# Mutating a helical minibinder against a thioredoxin domain-containing protein

The surface covered by this binder combines strands, a short helix and neighbouring loops, with leucine and tyrosine side chains bordered by polar groups. It belongs to a thioredoxin domain-containing protein from Bacteroidota.

Target sequence: MRSLLLVLAMLACTSAFAQYGFEVSKDKENGDVVYRGSITFDNLKEQLSFHWMEDGVKEYKPDTTSIKFLQKNLPGYQLTIFLGTWCSDSKEMIPKLYKVLTEVHYPLSQCLMYGVDRDKTAPGDVQKLYNLTNVPTIIVYKKNHEVGRIVETVKKSIEKDLQAIIERDLKH

The 70-residue starting binder: QQEYRRFQEQAQRAALELRIAIAIVERQIEQSGDGESRRQAAERLRQLIHQIAQRFVNRLQQYLQRRRQQ

A model of the two together, with the target as the first chain:
């Protein structure tokens, strides 16, 4: 019974790749489930082993002044997000980002997300188009032009760092 | 209804993904000083377009199959 259930679970992981267009594997160093490829916040929320998503969202309380600024301004921008579902920095930052985007009422169709493996690669080497160096990375676009990025860690907080990027863009 | 909305969001993200990739490659071509770098950027774009199109067609087929079964 248990062996059949394990085989069925592994087949379900393979089926997820065929259905969603991202790969599922286990990290060689810590055994975490790894999503590699184009993903969404819903994909992260639906994975039961990613309890860090729900826990991080529940715990985080964004700065309300920054939220008001972002509610007005962030919808004019698009985001590209790189993360490692094996990466502790990603597990910390991504739930906070999701909480901020939800409170901003940001249209998530304006978010592109890619999971990468420990070598920081994604299918088709899409990470090379963006000159990815570290995870997590959040890249802010206005139309066709990158206006800033948050790389690996925040200076103040995710909402304040996003605000600073946008304020800099609005001066130009 | 919810299935249609999810499909629409996936379509919007695919369009955005393509638009951003084209913009990046266009800048790489404009800034490139040699033909080899331009050819490599164009080939990366072709590969990404193929992946985006494949993903979108697969999602469309899954959506239509689910609608037919309902």
């Amino acid at each position: 019974m248990r062996s059949l259930l394990l085989v069925l679970a592994m087949l379900a992981c393979t089926s997820a790749f065929a259905q969603y267009g991202f790969e599922v594997s286990k990290d060689k160093e810590n055994g975490d489930v790894v999503y590699r490829g184009s993903i969404t916040f819903d994909n992260l929320k639906e994975q039961l082993s990613f309890h860090w998503m729900e826990d991080g969202v529940k715990e985080y309380k964004p700065d309300t002044t920054s939220i008001k600024f972002l509610q007005k301004n962030l919808p004019g921008y698009q985001l590209t997000i790189f993360l490692g579902t094996w990466c502790s920095d990603s597990k910390e930052m991504i739930p906070k980002l999701y909480k901020v985007l939800t409170e901003v009422h940001y249209p998530l169709s304006q978010c592109l997300m890619y999971g990468v493996d420990r070598d920081k690669t994604a299918p088709g080497d899409v990470q090379k188009l963006y000159n990815l160096t570290n995870v997590p990375t959040i890249i802010v676009y206005k139309k066709n032009h990158e206006v800033g990025r948050i790389v690996e860690t925040v200076k103040k907080s995710i909402e304040k760092d996003l605000q600073a990027i946008i304020e800099r863009d609005l001066k130009h | 209804q919810q299935e249609y909305r999810r499909f629409q969001e996936q379509a919007q993200r695919a369009a955005l993904e393509l638009r951003i990739a084209i913009a990046i490659v266009e800048r790489q071509i404009e800034q490139s000083g040699d033909g080899e770098s331009r050819r490599q950027a164009a080939e990366r774009l072709r590969q990404l377009i193929h992946q985006i199109a494949q993903r979108f067609v697969n999602r469309l087929q899954q959506y239509l199959q689910r609608r037919r079964q309902q």

The binder's first helix supplies most of the initial contacts, placing Leu16 against target Leu112, Ile20 against target Tyr130 and Tyr141, and Ile24 against target Leu129 and Tyr130. All structures and effects on binding described here are computed rather than measured. Each variant is made by mutating the baseline, the best binder so far, and is compared with it.

## Arg19→Tyr/Leu48→Phe

Binder Arg19, in the first helix, grazes target Asn144, while Leu48, in the second, lightly touches target Val126 and Leu129. Replacing both with aromatics is predicted to weaken binding, and the baseline stays. Phe48 packs more closely against those hydrophobic residues, but binder Gln12 and Arg13 lose target Ser109, which may outweigh the local gain.

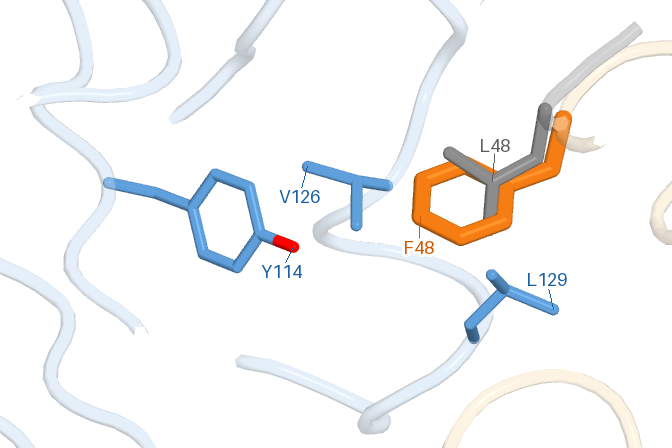
Leu48→Phe beside target Tyr114, Val126 and Leu129, with the old side chain gray, the new one orange and target residues blue. Dashes in these pictures mark polar contacts in a single prediction; the text counts only contacts that most of the models share.

## Glu9→Leu/Ala23→Glu

In the binder's first helix, Glu9 brushes target Ser109 and Ala23 rests against target Asn144. The variant is inferior by the score and is set aside. Leu9 finds no steady partner, Glu23 makes only glancing contacts, and the binder shifts, losing its hold on Ser109. Glutamate may fit poorly where a methyl group meets the target loop.

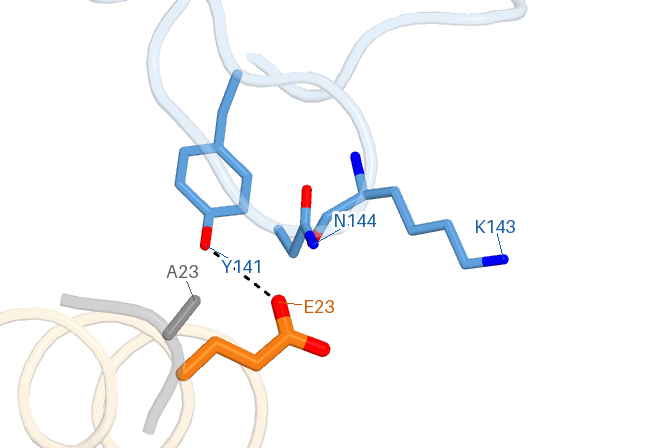
Ala23→Glu with target Tyr141, Lys143 and Asn144.

## Arg19→Tyr/Arg55→Thr

Both binder arginines make marginal contacts, Arg19 with target Asn144 and second-helix Arg55 with target Tyr20 and Ser38. This pair is predicted to be damaging and is dropped. Tyr19 only skims target Lys143, and Thr55 has no stable contact. Target Ser109 is released in both Tyr19 variants, hinting that the shared mutation unsettles the first helix.

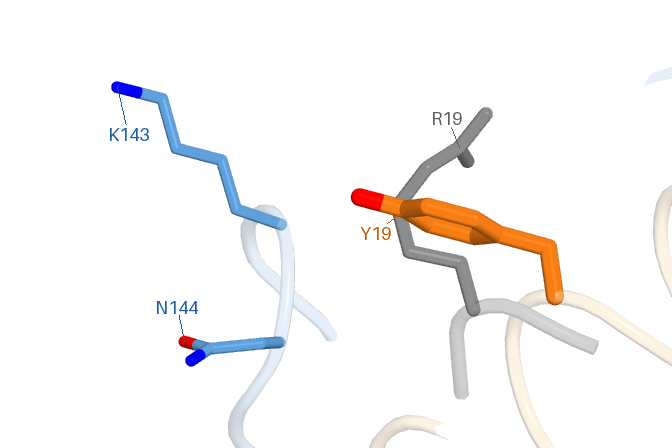
Arg19→Tyr near target Lys143 and Asn144.

## Ile24→Leu/Asn58→Arg

Binder Ile24 lies against target Leu129 and Tyr130, whereas Asn58, in the second helix, has no steady partner. The mutations are predicted to strengthen binding, and both enter the baseline. Leu24 keeps the same neighbours, and Arg58 reaches target Ala18. Arginine's length probably extends the interface, although leucine's different branching could also contribute.

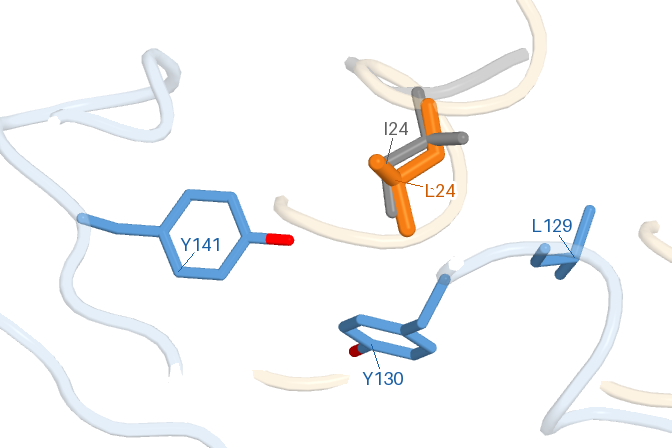
Ile24→Leu with target Leu129, Tyr130 and Tyr141.

## Gln28→Leu/Arg55→Gln

Binder Gln28, in the first helix, grazes target Lys128 and Leu129, and Arg55 now rests on target Ser38. Binding is predicted to weaken greatly, so neither mutation is kept. Leu28 gains little contact and Gln55 holds none. The binder shifts, giving up packing against target Tyr114, Val126 and Leu129, which suggests that the long arginine helps position it.

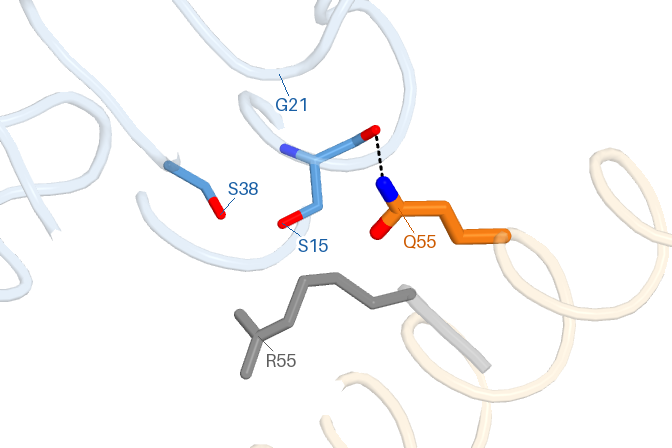
Arg55→Gln with target Ser15, Gly21 and Ser38.

## Ala23→Ile/Arg59→Ser

Binder Ala23 touches target Asn144. Arg59, in the second helix, lies against target Tyr20 and hydrogen-bonds to the backbone of target Gln19 and Tyr20. The variant is inferior by the score and is discarded. Ser59 loses these contacts, while Ile23 still meets Asn144 but binder Arg19 no longer packs there. Crowding by isoleucine is one possible cause.

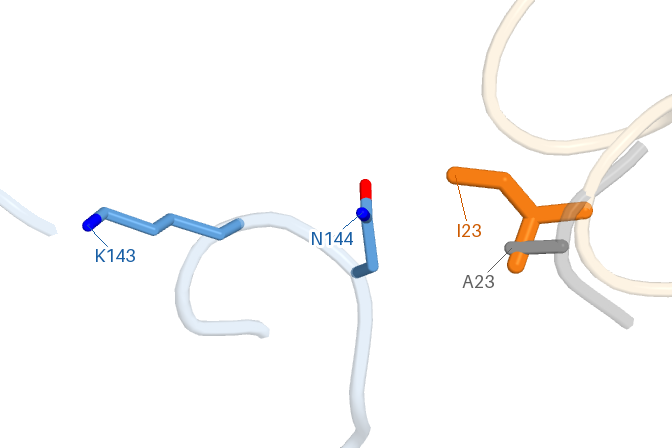
Ala23→Ile beside target Lys143 and Asn144.

## Arg13→Asp/Arg27→Tyr

Along the binder's first helix, Arg13 contacts target Ser109, and Arg27 hydrogen-bonds to target His145 and the backbone of target Asn144. These mutations are predicted to be severely damaging and are rejected. The binder cannot be placed reliably, so its new contacts are unknown. Losing Arg27's hydrogen bonds may matter, as may aspartate's low helix propensity.

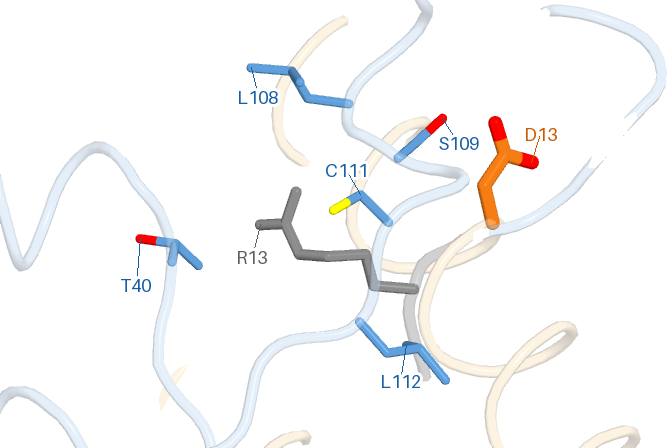
Arg13→Asp laid onto the baseline pose, with target Thr40, Ser109 and Leu112.

## Glu9→Phe/Arg13→Val

Binder Glu9 and Arg13, one turn apart, both meet target Ser109, the glutamate only faintly. The hydrophobic replacements are predicted to be tolerated, leaving the baseline unchanged. Phe9 lies against target Leu108 and Ser109, and Val13 preserves the Ser109 contact. Position 13 apparently can do without a positive charge.

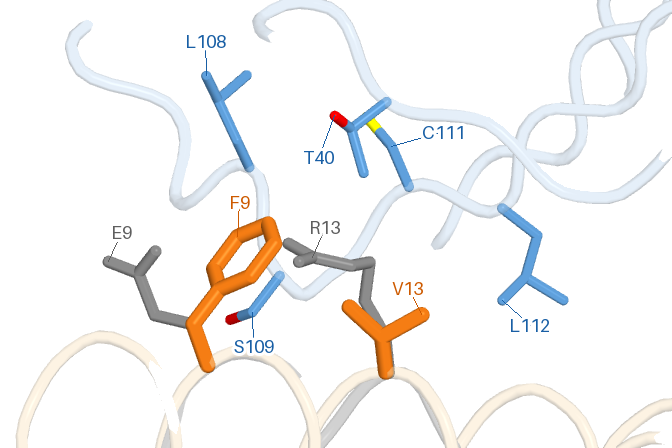
Glu9→Phe/Arg13→Val with target Leu108, Ser109 and Leu112.

## Ile20→Tyr/Arg27→Leu

Binder Ile20 nestles against target Tyr130 and Tyr141, while Arg27 bonds to target Asn144 and His145. By the score the variant is far inferior, and it is dropped. The new tyrosine meets target Gln78, Tyr141 and Asn144 but leaves Tyr130, and Leu27 has no lasting contact. The ring may be too bulky, and a leucine side chain cannot replace arginine's hydrogen bonds.

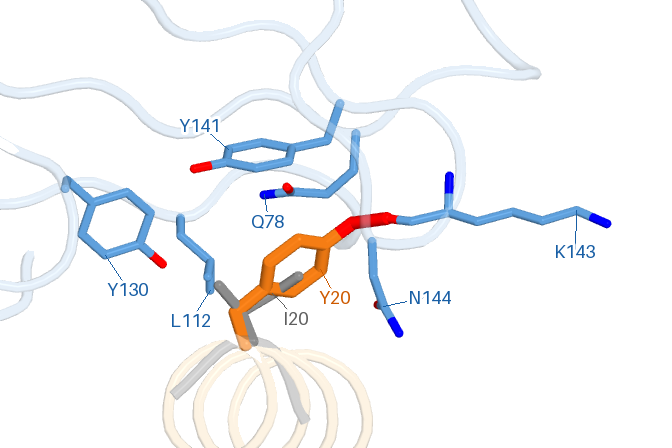
Ile20→Tyr with target Gln78, Tyr130, Tyr141 and Asn144, the old binder laid onto the new pose.

## Glu9→Asp/Arg59→Lys

Both mutations conserve charge, at binder Glu9 beside target Ser109 and at Arg59, which bonds to the backbone of target Gln19 and Tyr20. Predicted binding is essentially unchanged, and the baseline stands. Asp9 settles against Ser109, while Lys59 has no steady partner, so Arg59's hydrogen bonds appear dispensable here.

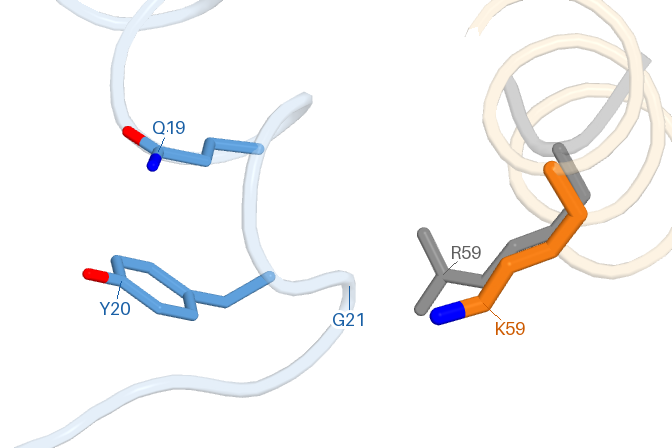
Arg59→Lys near target Gln19, Tyr20 and Gly21.

## Arg19→Glu/Arg59→His

In this baseline, binder Arg19 hydrogen-bonds to target Asn144 and the backbone of target Lys143, and Arg59 engages target Gln19 and Tyr20. The pair is predicted to weaken binding sharply and is not retained. Neither new residue keeps a stable contact. Since the Lys59 variant tolerates losing Arg59's contacts, suspicion falls on Glu19, whose carboxylate cannot donate hydrogen bonds.

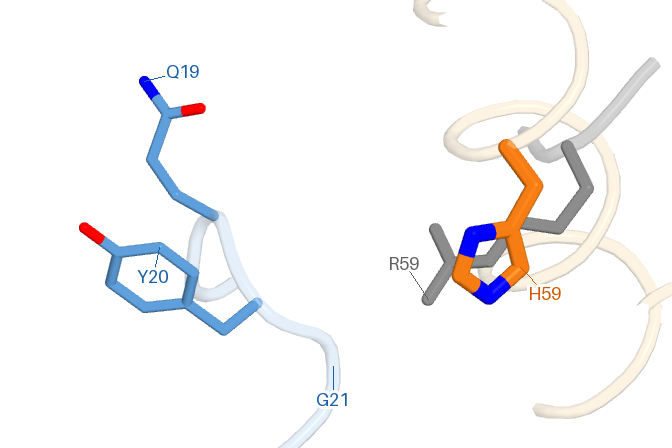
Arg59→His near target Gln19, Tyr20 and Gly21.

## Leu16→Ala/Leu24→Phe

Binder Leu16 sits against target Gln78, Gln110 and Leu112, and Leu24 against target Leu129 and Tyr130. The variant is far inferior by the score and is discarded. No dependable binding arrangement emerges. Alanine may leave a gap, or phenylalanine may crowd the target helix, but the two effects cannot be separated.

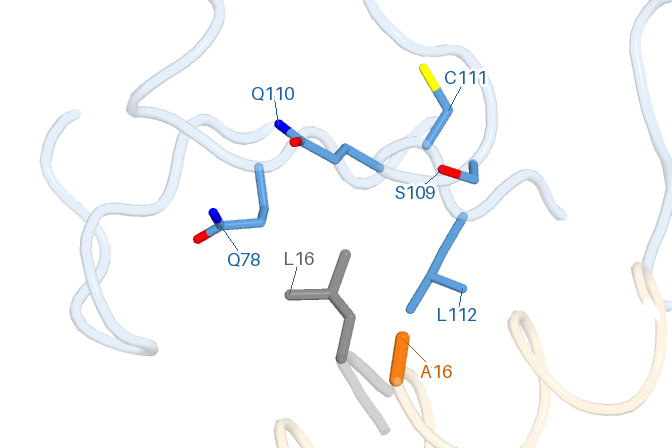
Leu16→Ala with target Gln78, Gln110 and Leu112.

## Leu16→Lys/Arg27→Val

Here binder Leu16, beside target Leu112, changes together with Arg27, the partner of target Asn144 and His145. The combination is predicted to be highly damaging, and the baseline remains. The binder's placement is uncertain. Plausible costs are a charge near the target's leucine and the removal of Arg27's hydrogen-bond donors.

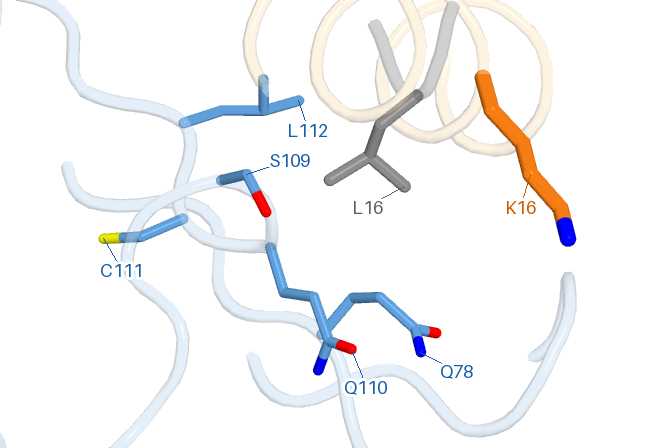
Leu16→Lys laid onto the baseline pose, with target Gln78, Gln110 and Leu112.

## Gln47→Met/Arg58→Lys

On the binder's second helix, Gln47 skims target Gly124 and Arg58 contacts target Ala18. These mutations are predicted to be tolerated but are not adopted. Met47 lies against Gly124, and Lys58 meets target Gln19. Both positions seem able to accommodate other long, flexible side chains.

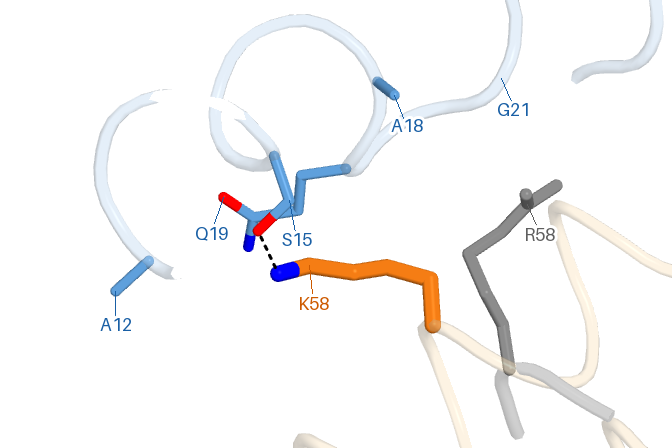
Arg58→Lys with target Ala18, Gln19 and Gly21.

## Leu16→Lys/Gln47→Tyr

Binder Leu16 contacts target Gln78, Gln110 and Leu112, whereas Gln47 scarcely reaches target Gly124. Predicted binding weakens greatly, and the variant is dropped. Its position on the target is unresolved. Lys16 now accompanies a large loss even with Arg27 intact, which points toward the lysine, although Tyr47 may contribute.

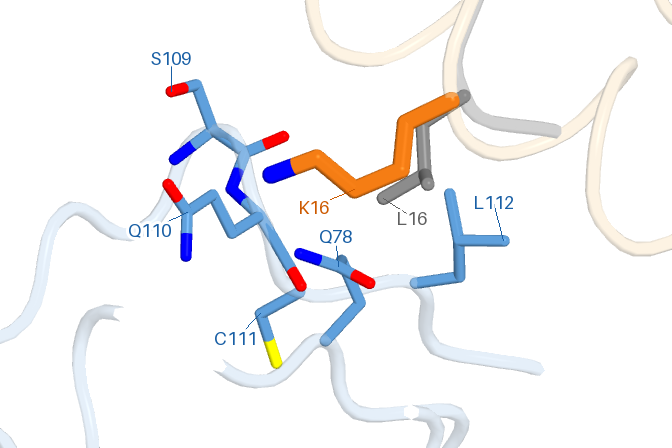
Leu16→Lys superimposed on the baseline pose, beside target Gln78, Gln110 and Leu112.

## Glu9→Lys/Leu16→Gln

Binder Glu9 lightly touches target Ser109, and Leu16 covers nearby target Gln110 and Leu112. The result is far inferior by the score, so neither mutation is carried forward. There is no trustworthy model of the contacts. Glutamine may substitute poorly for leucine's packing, and the charge reversal at position 9 may add a cost.

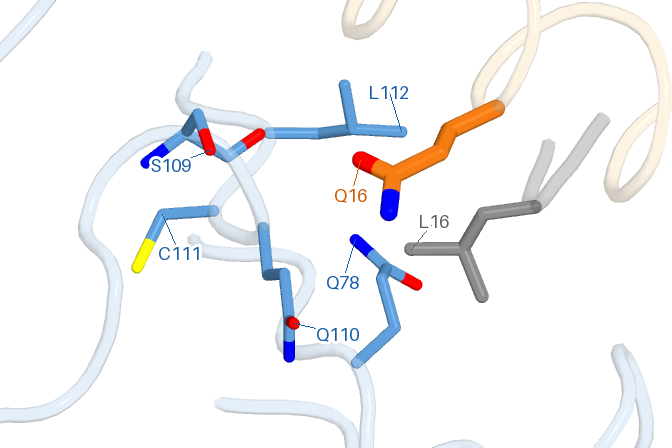
Leu16→Gln with target Gln78, Gln110 and Leu112.

## Arg44→Ile/Gln47→Arg

Binder Arg44, in the second helix, lies against target Lys128 and Leu129, bringing two positive charges close together, while Gln47 grazes target Gly124. The pair is predicted to be advantageous and joins the baseline. Ile44 packs against target Asp125, Lys128 and Leu129, Arg47 rests on Gly124, and binder Val25 gains contact with Leu129. Exchanging charge repulsion for nonpolar packing is a likely explanation, though neither mutation is tested alone.

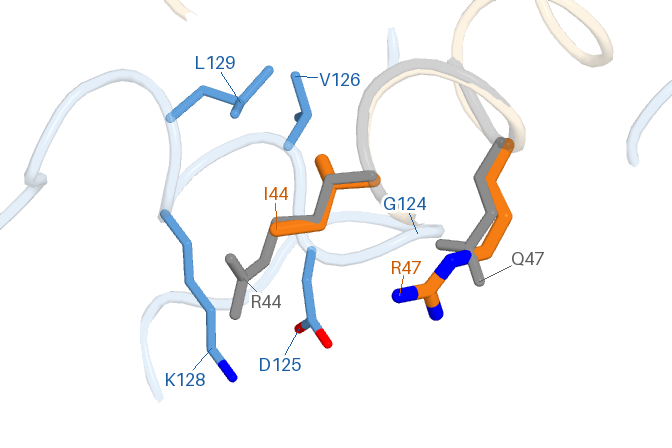
Arg44→Ile/Gln47→Arg with target Gly124, Asp125, Lys128 and Leu129, the old binder laid onto the new pose.

## Leu16→Asn/Ile20→Leu

Binder Leu16 still meets target Gln78, Gln110 and Leu112, and Ile20 meets target Tyr130 and Tyr141. The mutations are predicted to be tolerated, without displacing the baseline. Asn16 hydrogen-bonds to the backbone of target Ser109, while Leu20 keeps both tyrosines and adds target Asn144. These gains may offset the lost packing, or the newer baseline may be more forgiving.

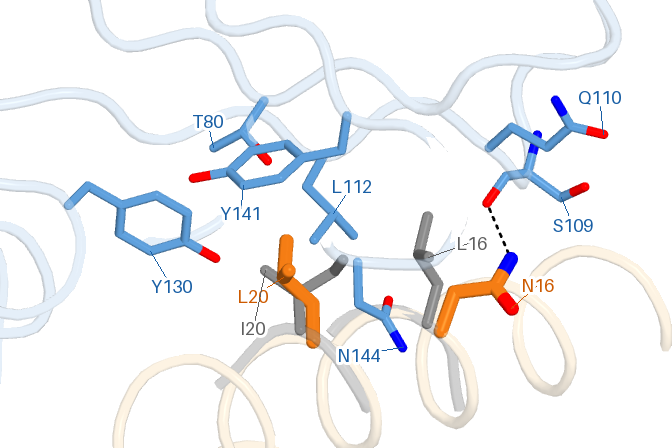
Leu16→Asn/Ile20→Leu with target Ser109, Tyr130, Tyr141 and Asn144.

## Ile24→Leu/Arg44→Ile/Gln47→Arg/Asn58→Arg

The best design carries these four mutations. It is far superior to the start by the score, and its interface is predicted with confidence.

Final sequence: QQEYRRFQEQAQRAALELRIAIALVERQIEQSGDGESRRQAAEILRRLIHQIAQRFVRRLQQYLQRRRQQ

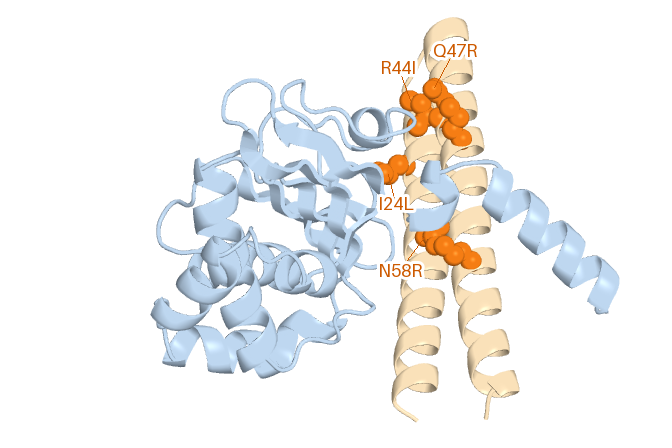
The final complex, with the target pale blue, the binder pale orange and the mutated side chains as orange spheres.

The predictions favor an aliphatic core, with isoleucine or leucine at binder positions 20, 24 and 44 covering target Leu129, Tyr130 and Tyr141. Binder position 16 suits leucine, although asparagine with a backbone hydrogen bond is tolerated alongside Leu20.

Around this core they favor long polar side chains. Binder Arg19 and Arg27 face the target segment from Lys143 to His145, Arg47 meets target Gly124, Arg55 meets target Ser38, and Arg58 bonds to the backbone of target Ala18 and Gln19. Binder Gln12, Glu17 and Gln51 add hydrogen bonds but are untested by mutation. Positions 9, 13, 47, 58 and 59 accept some alternatives.

The predictions disfavor variants with aromatics at binder positions 19, 20, 24 or 48, larger residues at 23, alanine, lysine or glutamine at 16, or replacements for Arg19, Arg27 or Arg55. They also suggest keeping positive charge away from target Lys128. Because every variant changes two residues, each preference remains an inference.